# Fitting a nanobody to the strands of a DUF721 domain

An exposed β-sheet poses a mixed chemical problem: a binder has to cover hydrophobic side chains while satisfying the polar groups among them. Here the surface belonged to a DUF721 domain-containing protein from Actinomycetota, and the binder was a nanobody. All structures and effects on binding were computed, so they are plausible estimates rather than measurements.

Target sequence: MESKYPTKINAEKNDLGINFSKSKKIDSYFSKNKYKWSDEISVGPVLNNTSVIYTESSRVKNLIELEEQKILIDIEKKAGVKLISIDVQILNNQQ

Starting nanobody: QVQLVESGGGMVQPGGSLRLSCAASGFTISKYYSSWVRRAPGKGPEWVSTIEPSGDVASYADSVKGRFTISRDNAKNTLYLQMNSLKPEDTALYYCATYYIDLDRLRTHWGQGTQVTVSS

Computed backbone of the complex, before any changes:
Amino acid sequence: MESKYPTKINAEKNDLGINFSKSKKIDSYFSKNKYKWSDEISVGPVLNNTSVIYTESSRVKNLIELEEQKILIDIEKKAGVKLISIDVQILNNQQ
Amino acid sequence: QVQLVESGGGMVQPGGSLRLSCAASGFTISKYYSSWVRRAPGKGPEWVSTIEPSGDVASYADSVKGRFTISRDNAKNTLYLQMNSLKPEDTALYYCATYYIDLDRLRTHWGQGTQVTVSS
Repeated sequence: MESKYPTKINAEKNDLGINFSKSKKIDSYFSKNKYKWSDEISVGPVLNNTSVIYTESSRVKNLIELEEQKILIDIEKKAGVKLISIDVQILNNQQ
Repeated sequence: QVQLVESGGGMVQPGGSLRLSCAASGFTISKYYSSWVRRAPGKGPEWVSTIEPSGDVASYADSVKGRFTISRDNAKNTLYLQMNSLKPEDTALYYCATYYIDLDRLRTHWGQGTQVTVSS
């Protein structure tokens, strides 16, 4: 159980300040480069170069995952943030 | 069994304060990044705050910075959100979240949420 939890996501002490800056840049990117689903997401933290994005829609999650590589490239080109992945988390009252 | 249980919500007047709790069981919460995320009625989720495993560093959404404080009590295995100077727009279901790796992917474990209502 605990071996599945990410103990190595512990970034250097200074990385949370840098991660917050990255989160703001990514949020600005989605505001400027509108996708059909841009209004259905909330940009969360950047953890270990993974952008956490929240939505209530499984369809939006699937769309983001299908386009993930293109989105990562576009974020780097247009926002200057190099990410390894996007982690889309669904939060709704029904599972 | 891994479980997160939020509590401490309720009704409060604008300008008031509340402290939310998130009790973790089945794992050691201080080993992981944890967040508070809120959801207003009819709206999608909104990230509020994140605390690192060490507890030394936290980050906040601009809308709550200076009013909310995330913290943790490792002896009680519990995450907290101190909310001061509450506004009607803070009305939401508040969830705690913990992040972990499964099958090479970052994943999130969620609690059930606790309701905060700020109104006259």

Numbering is sequential along each chain, not by an antibody scheme. Initially, the nanobody's Val37, Pro45, Trp47 and Trp110 surrounded target Tyr54, while CDR3 reached over target Leu47. Each mutant was made from, and compared with, the template, meaning the best design up to that point.

## The CDR2 turn

Gly55Thr, in CDR2, weakened predicted binding. The glycine had no steady contact, and the mutant could not be placed reliably on the target. Perhaps the turn needed backbone angles that a β-branched residue adopts poorly.

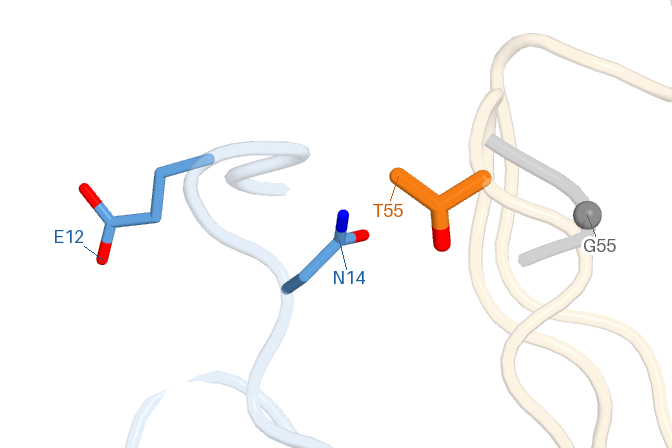
Gly55Thr near target Glu12 and Asn14, with the old binder overlaid on the new pose, the old side chain gray, the new one orange and target residues blue. In every panel, a dashed line is a polar contact in that particular model; the text goes by what most predictions agree on, which may be fewer bonds.

## CDR3 and neighboring CDR1

Asp102Glu, in CDR3, gave a better predicted binder and became the template. The aspartate had no lasting partner, whereas the longer glutamate packed against target Ser3. That reach may have outweighed the like charge of nearby target Glu2 and the loss of framework Arg39's packing against target Asn92.

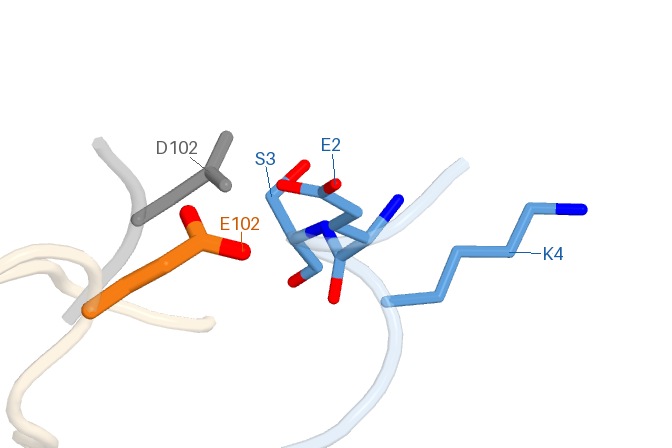
Asp102Glu with target Glu2, Ser3 and Lys4.

Asp104Pro was predicted to bind far worse. The aspartate had not engaged the target consistently, yet the mutant had no convincing pose. Proline restricts the backbone and removes an amide hydrogen, which may have distorted CDR3.

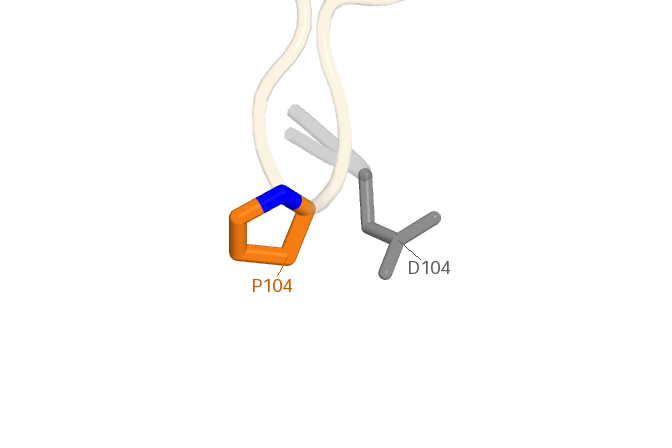
Asp104Pro, with no target residue close enough to draw.

With Tyr99Arg, predicted binding was weaker. This CDR3 tyrosine had rested against target Leu47 and Val52 and hydrogen-bonded to target Tyr54. The mutant's placement was uncertain, but a flexible, charged chain probably suited that largely hydrophobic patch less well.

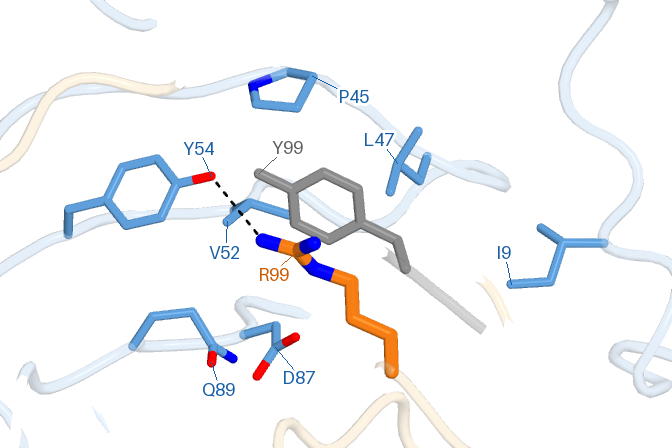
Tyr99Arg among target Leu47, Val52, Tyr54 and Gln89.

Tyr100Thr/Ile101Thr was predicted to impair binding greatly. Tyr100 had brushed the target's N-terminal stretch, and Ile101 had grazed target Thr7, Ile9 and Asn48. No dependable pose emerged with the smaller, more polar threonines, and their effects could not be separated.

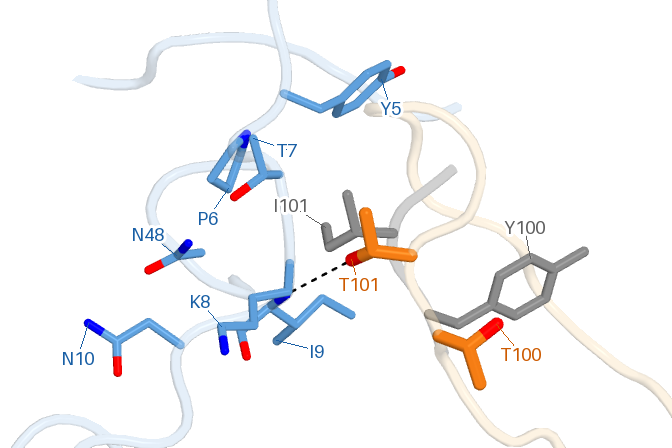
Tyr100Thr/Ile101Thr with target Tyr5, Pro6, Thr7, Ile9 and Asn48.

Arg105Tyr made a much poorer predicted binder. Arg105 had hydrogen-bonded to the backbone of target Ile86 in the starting design but had no stable partner in the template. The mutant could not be positioned with confidence, so contacts offered no explanation.

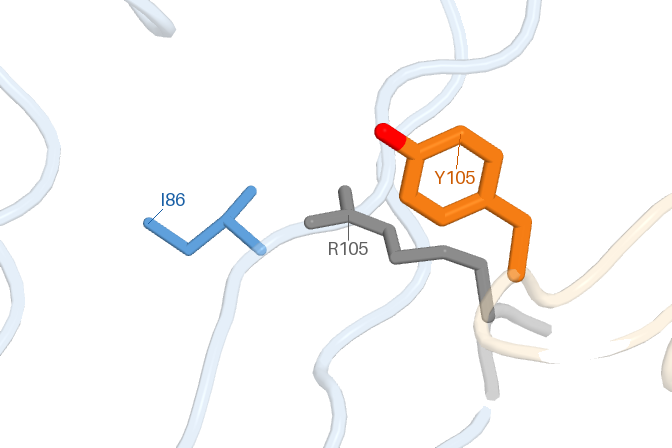
Arg105Tyr beside target Ile86.

Tyr32Leu/Tyr99His, spanning CDR1 and CDR3, was predicted to bind worse. Position 32 exchanged target Pro6 and Lys8 for target Tyr5. His99 still met target Leu47 but lost the packing with Val52 and the hydrogen bond to Tyr54, while the binder's Thr108 lost its bond to target Gln89. Either replacement could have contributed.

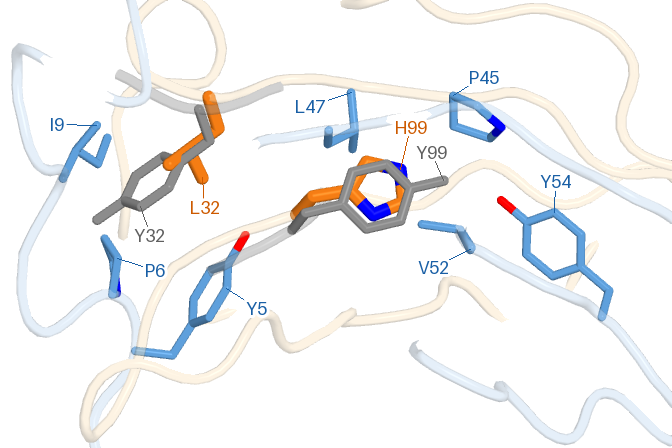
Tyr32Leu/Tyr99His with target Tyr5, Pro6, Leu47, Val52 and Tyr54.

Arg105Gly strengthened predicted binding and was carried forward. Neither residue held a steady contact. Elsewhere, the binder's Val57 gained packing against target Phe20, and its Ile101 against target Ile9, although framework contacts with target Ser42 and Pro45 lapsed. Given the tyrosine result, a small, flexible residue may have let CDR3 settle more comfortably.

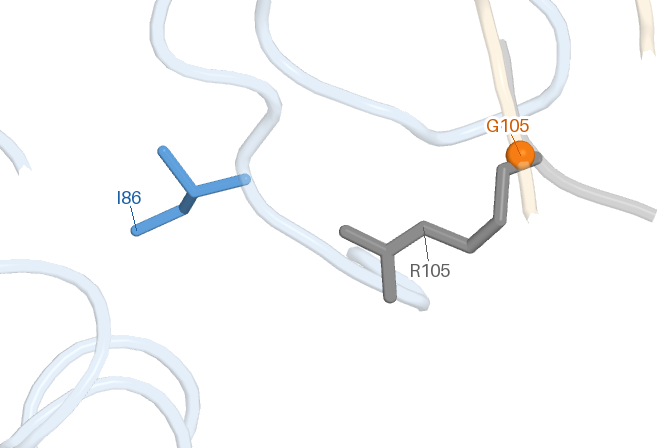
Arg105Gly beside target Ile86.

## CDR2 beside target Phe20

Asp56Gly/Val57Glu was predicted to improve binding, and both replacements entered the template. Position 56 remained without a partner, and Glu57 only skimmed target Phe20, where valine had packed. The pose shifted, and the binder's Tyr33 and Ile101 left target Ile9. These contacts did not explain the gain, though moving the negative charge and adding a glycine may have relaxed the loop.

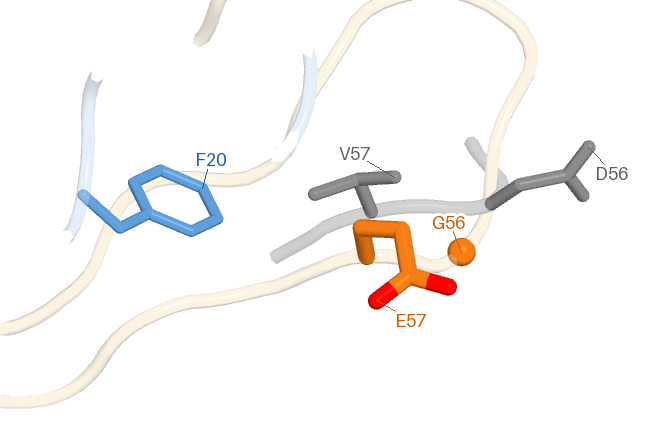
Asp56Gly/Val57Glu near target Phe20.

## CDR3 around target Leu47

Predicted binding was much weaker with Tyr99Gln. In a shifted pose, glutamine kept the contact with target Leu47 and the hydrogen bond to target Tyr54, but lacked the ring's packing against target Pro45 and Val52. The hydrogen bond alone was apparently insufficient without tyrosine's broad aromatic face.

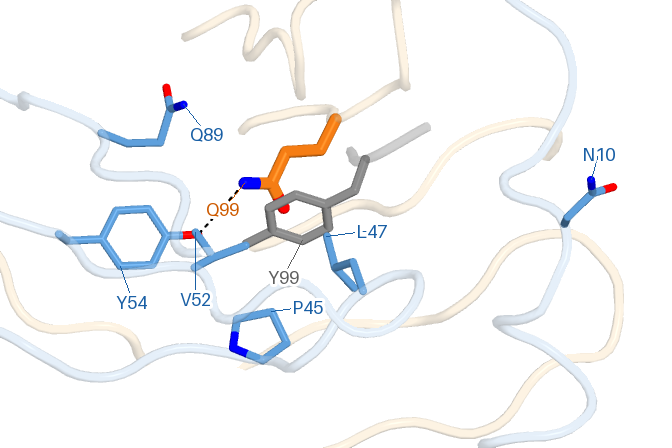
Tyr99Gln among target Pro45, Leu47, Val52 and Tyr54.

Tyr99Gln/Asp104Pro was also a far poorer predicted binder. The pose moved, Gln99 retained only its packing against target Leu47, and position 104 still had no regular partner. Each replacement had been unfavorable alone, and combining them brought no rescue.

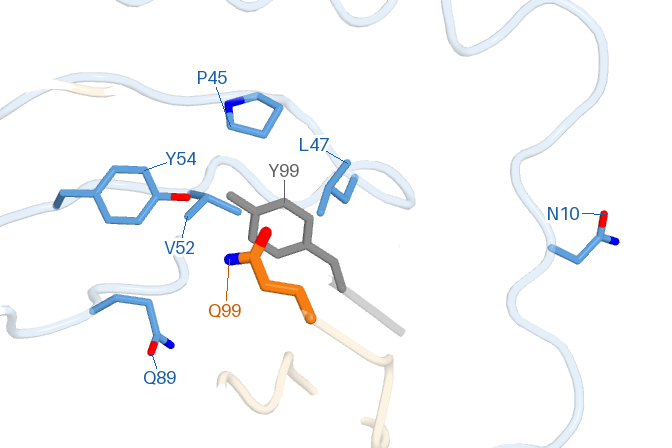
Tyr99Gln in the double mutant, with target Pro45, Leu47, Val52 and Tyr54.

Ile101Val sharply weakened predicted binding. Isoleucine had lightly touched target Asn48, whereas valine grazed target Thr7 and Ile9. The binder's Leu106 left target Leu47 and, along with Tyr33 of CDR1, picked up target Ile9. Removing a single methylene may therefore have disturbed how the loop covered the sheet.

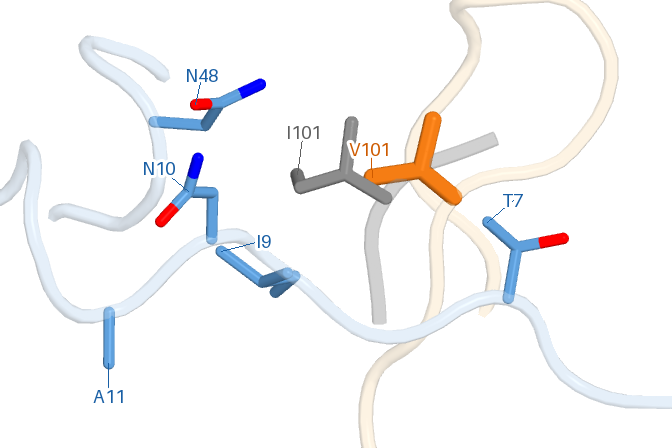
Ile101Val with target Thr7, Ile9 and Asn48.

Tyr99Gln/Ile101Val was predicted to bind much worse. The nanobody shifted, leaving Gln99 in only glancing contact with target Leu47, Val52 and Gln89, and Val101 with no persistent partner. This agreed with both single mutants.

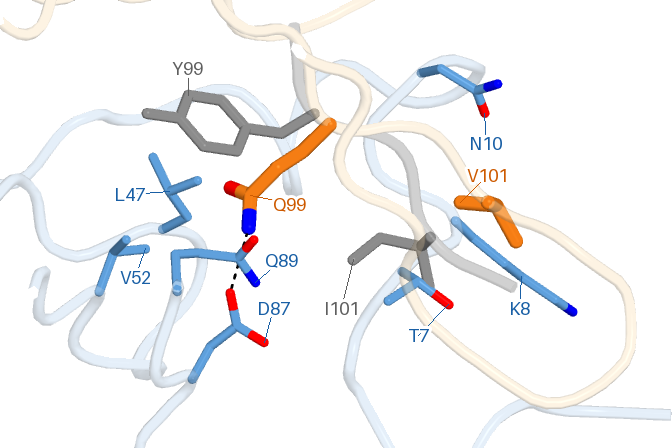
Tyr99Gln/Ile101Val with target Thr7, Leu47, Val52 and Gln89.

Leu103Glu gave a poorer predicted binder. Neither side chain engaged the target steadily, and the binder's Tyr33 gained packing against target Ile9, so the contacts left the loss unexplained. Another carboxylate between Glu102 and Asp104 might have strained CDR3 through charge repulsion.

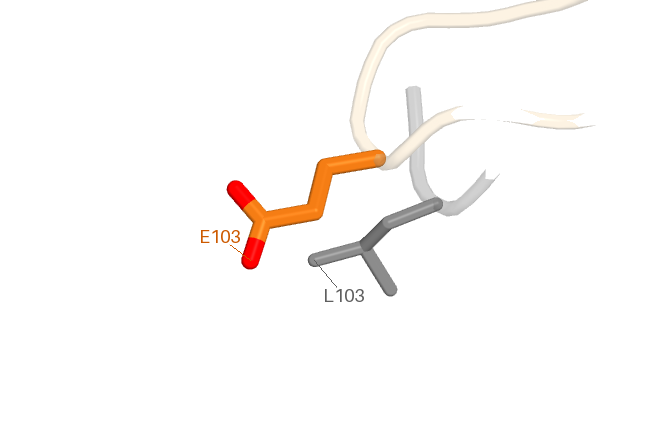
Leu103Glu, with no target residue near enough to show.

## CDR1 and its CDR3 neighbors

Tyr32Asp/Ser35Thr, both in CDR1, was predicted to bind better and became the template. Asp32 gave up tyrosine's faint contact with target Pro6, while Thr35, like serine, just reached target Pro45 and Tyr54. As the pose shifted, the binder's Tyr99 traded packing against target Pro45 and Val52 for packing and a hydrogen bond with target Gln89. The benefit may have come from this reseating, and neither replacement could be credited alone.

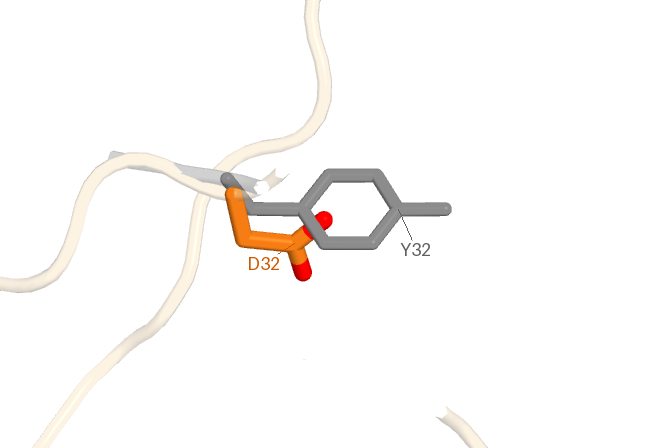
Tyr32Asp, with the old binder overlaid on the new pose and no target residue close enough to draw.

Thr35Met/Ile101Thr was predicted to impair binding severely. Thr35 had lain beside target Pro45 and Tyr54, and Ile101 had packed against target Asn48. The mutant had no reliable pose. Methionine may have crowded the interface, or threonine may have been too short and polar to replace isoleucine.

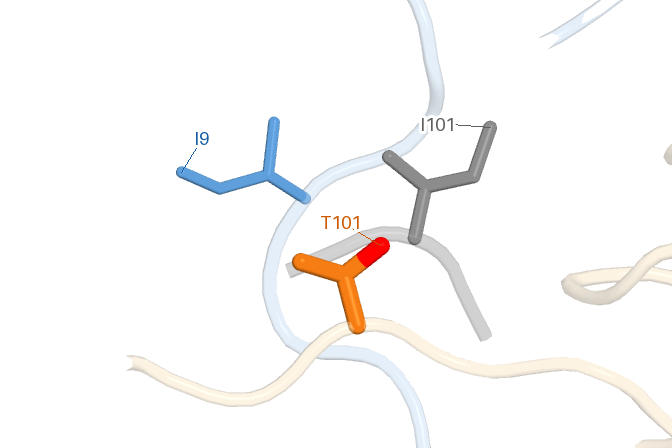
Ile101Thr near target Ile9, with the old binder overlaid on the new pose.

## The CDR2 flank

With Ser54Arg/Ala58Thr, predicted binding was far weaker. Position 54 had no steady partner before or after, and Thr58 lost alanine's light touch on target Phe20. Farther away, the binder's Tyr99 gained packing against target Tyr54 but lost its hydrogen bond to target Gln89, suggesting an indirect cost.

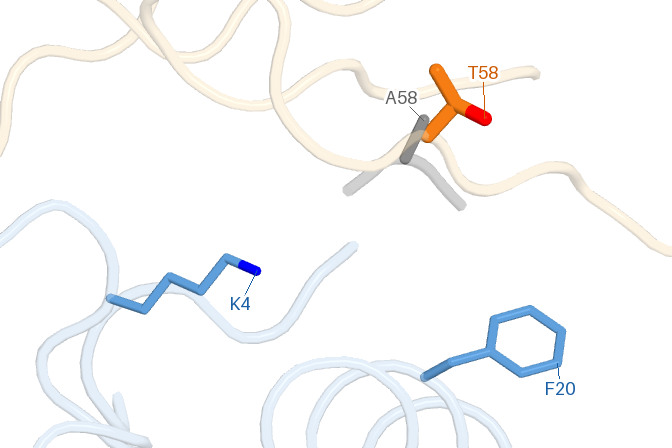
Ala58Thr with target Lys4 and Phe20.

Ala58His/Ser59Leu was predicted to bind worse. His58 brushed target Glu2 as well as Phe20. Where serine had packed only against target Phe20, Leu59 also reached target Met1, Ser3, Ile18 and Pro45. However, the pose shifted, Tyr99 lost its bond to target Gln89, and Leu106 left target Leu47. Extra packing at the edge apparently did not repay those CDR3 losses.

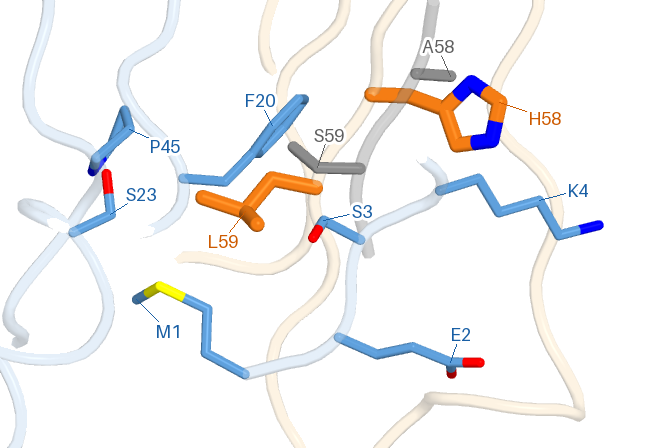
Ala58His/Ser59Leu with target Met1, Glu2, Ser3, Phe20 and Pro45.

## The interface as a whole

The best design carried Tyr32Asp/Ser35Thr/Asp56Gly/Val57Glu/Asp102Glu/Arg105Gly. It was a far better predicted binder than the starting nanobody, and its interface was modelled with confidence.

Final nanobody: QVQLVESGGGMVQPGGSLRLSCAASGFTISKDYSTWVRRAPGKGPEWVSTIEPSGGEASYADSVKGRFTISRDNAKNTLYLQMNSLKPEDTALYYCATYYIELDGLRTHWGQGTQVTVSS

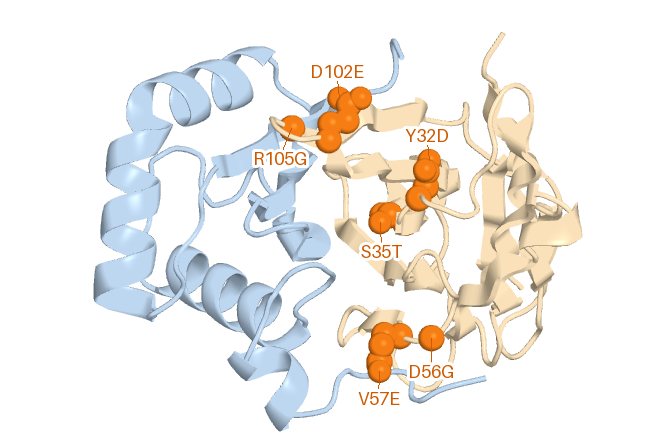
The final complex, with the target pale blue, the binder pale orange and side chains that differ from the start as orange spheres.

The predictions favored a hydrophobic framework face, with the binder's Val37, Pro45, Trp47, Tyr95 and Trp110 covering target Tyr54 and Leu91. Polar contacts bordered it: Arg39 formed a salt bridge with target Glu56, and Thr108 and Trp110 hydrogen-bonded to target Gln89. These positions were never varied, so their importance was inferred from the structure.

In CDR3, the predictions favored tyrosine at 99, whose ring covered target Leu47 while the residue hydrogen-bonded to target Tyr54 and Gln89. They also favored the full length of isoleucine at 101, with Leu106 staying against target Leu47. At the margins they preferred glutamate at 102, glycine at 105, and the pairs Gly56/Glu57 and Asp32/Thr35.

They argued against replacing the binder's Tyr99 or shortening Ile101, and against threonine at 55, glutamate at 103, proline at 104 or tyrosine at 105, even though those positions lacked steady contacts. Larger CDR2 side chains at 54, 58 and 59, tried only in pairs, were also disfavored, even when they touched more of the target.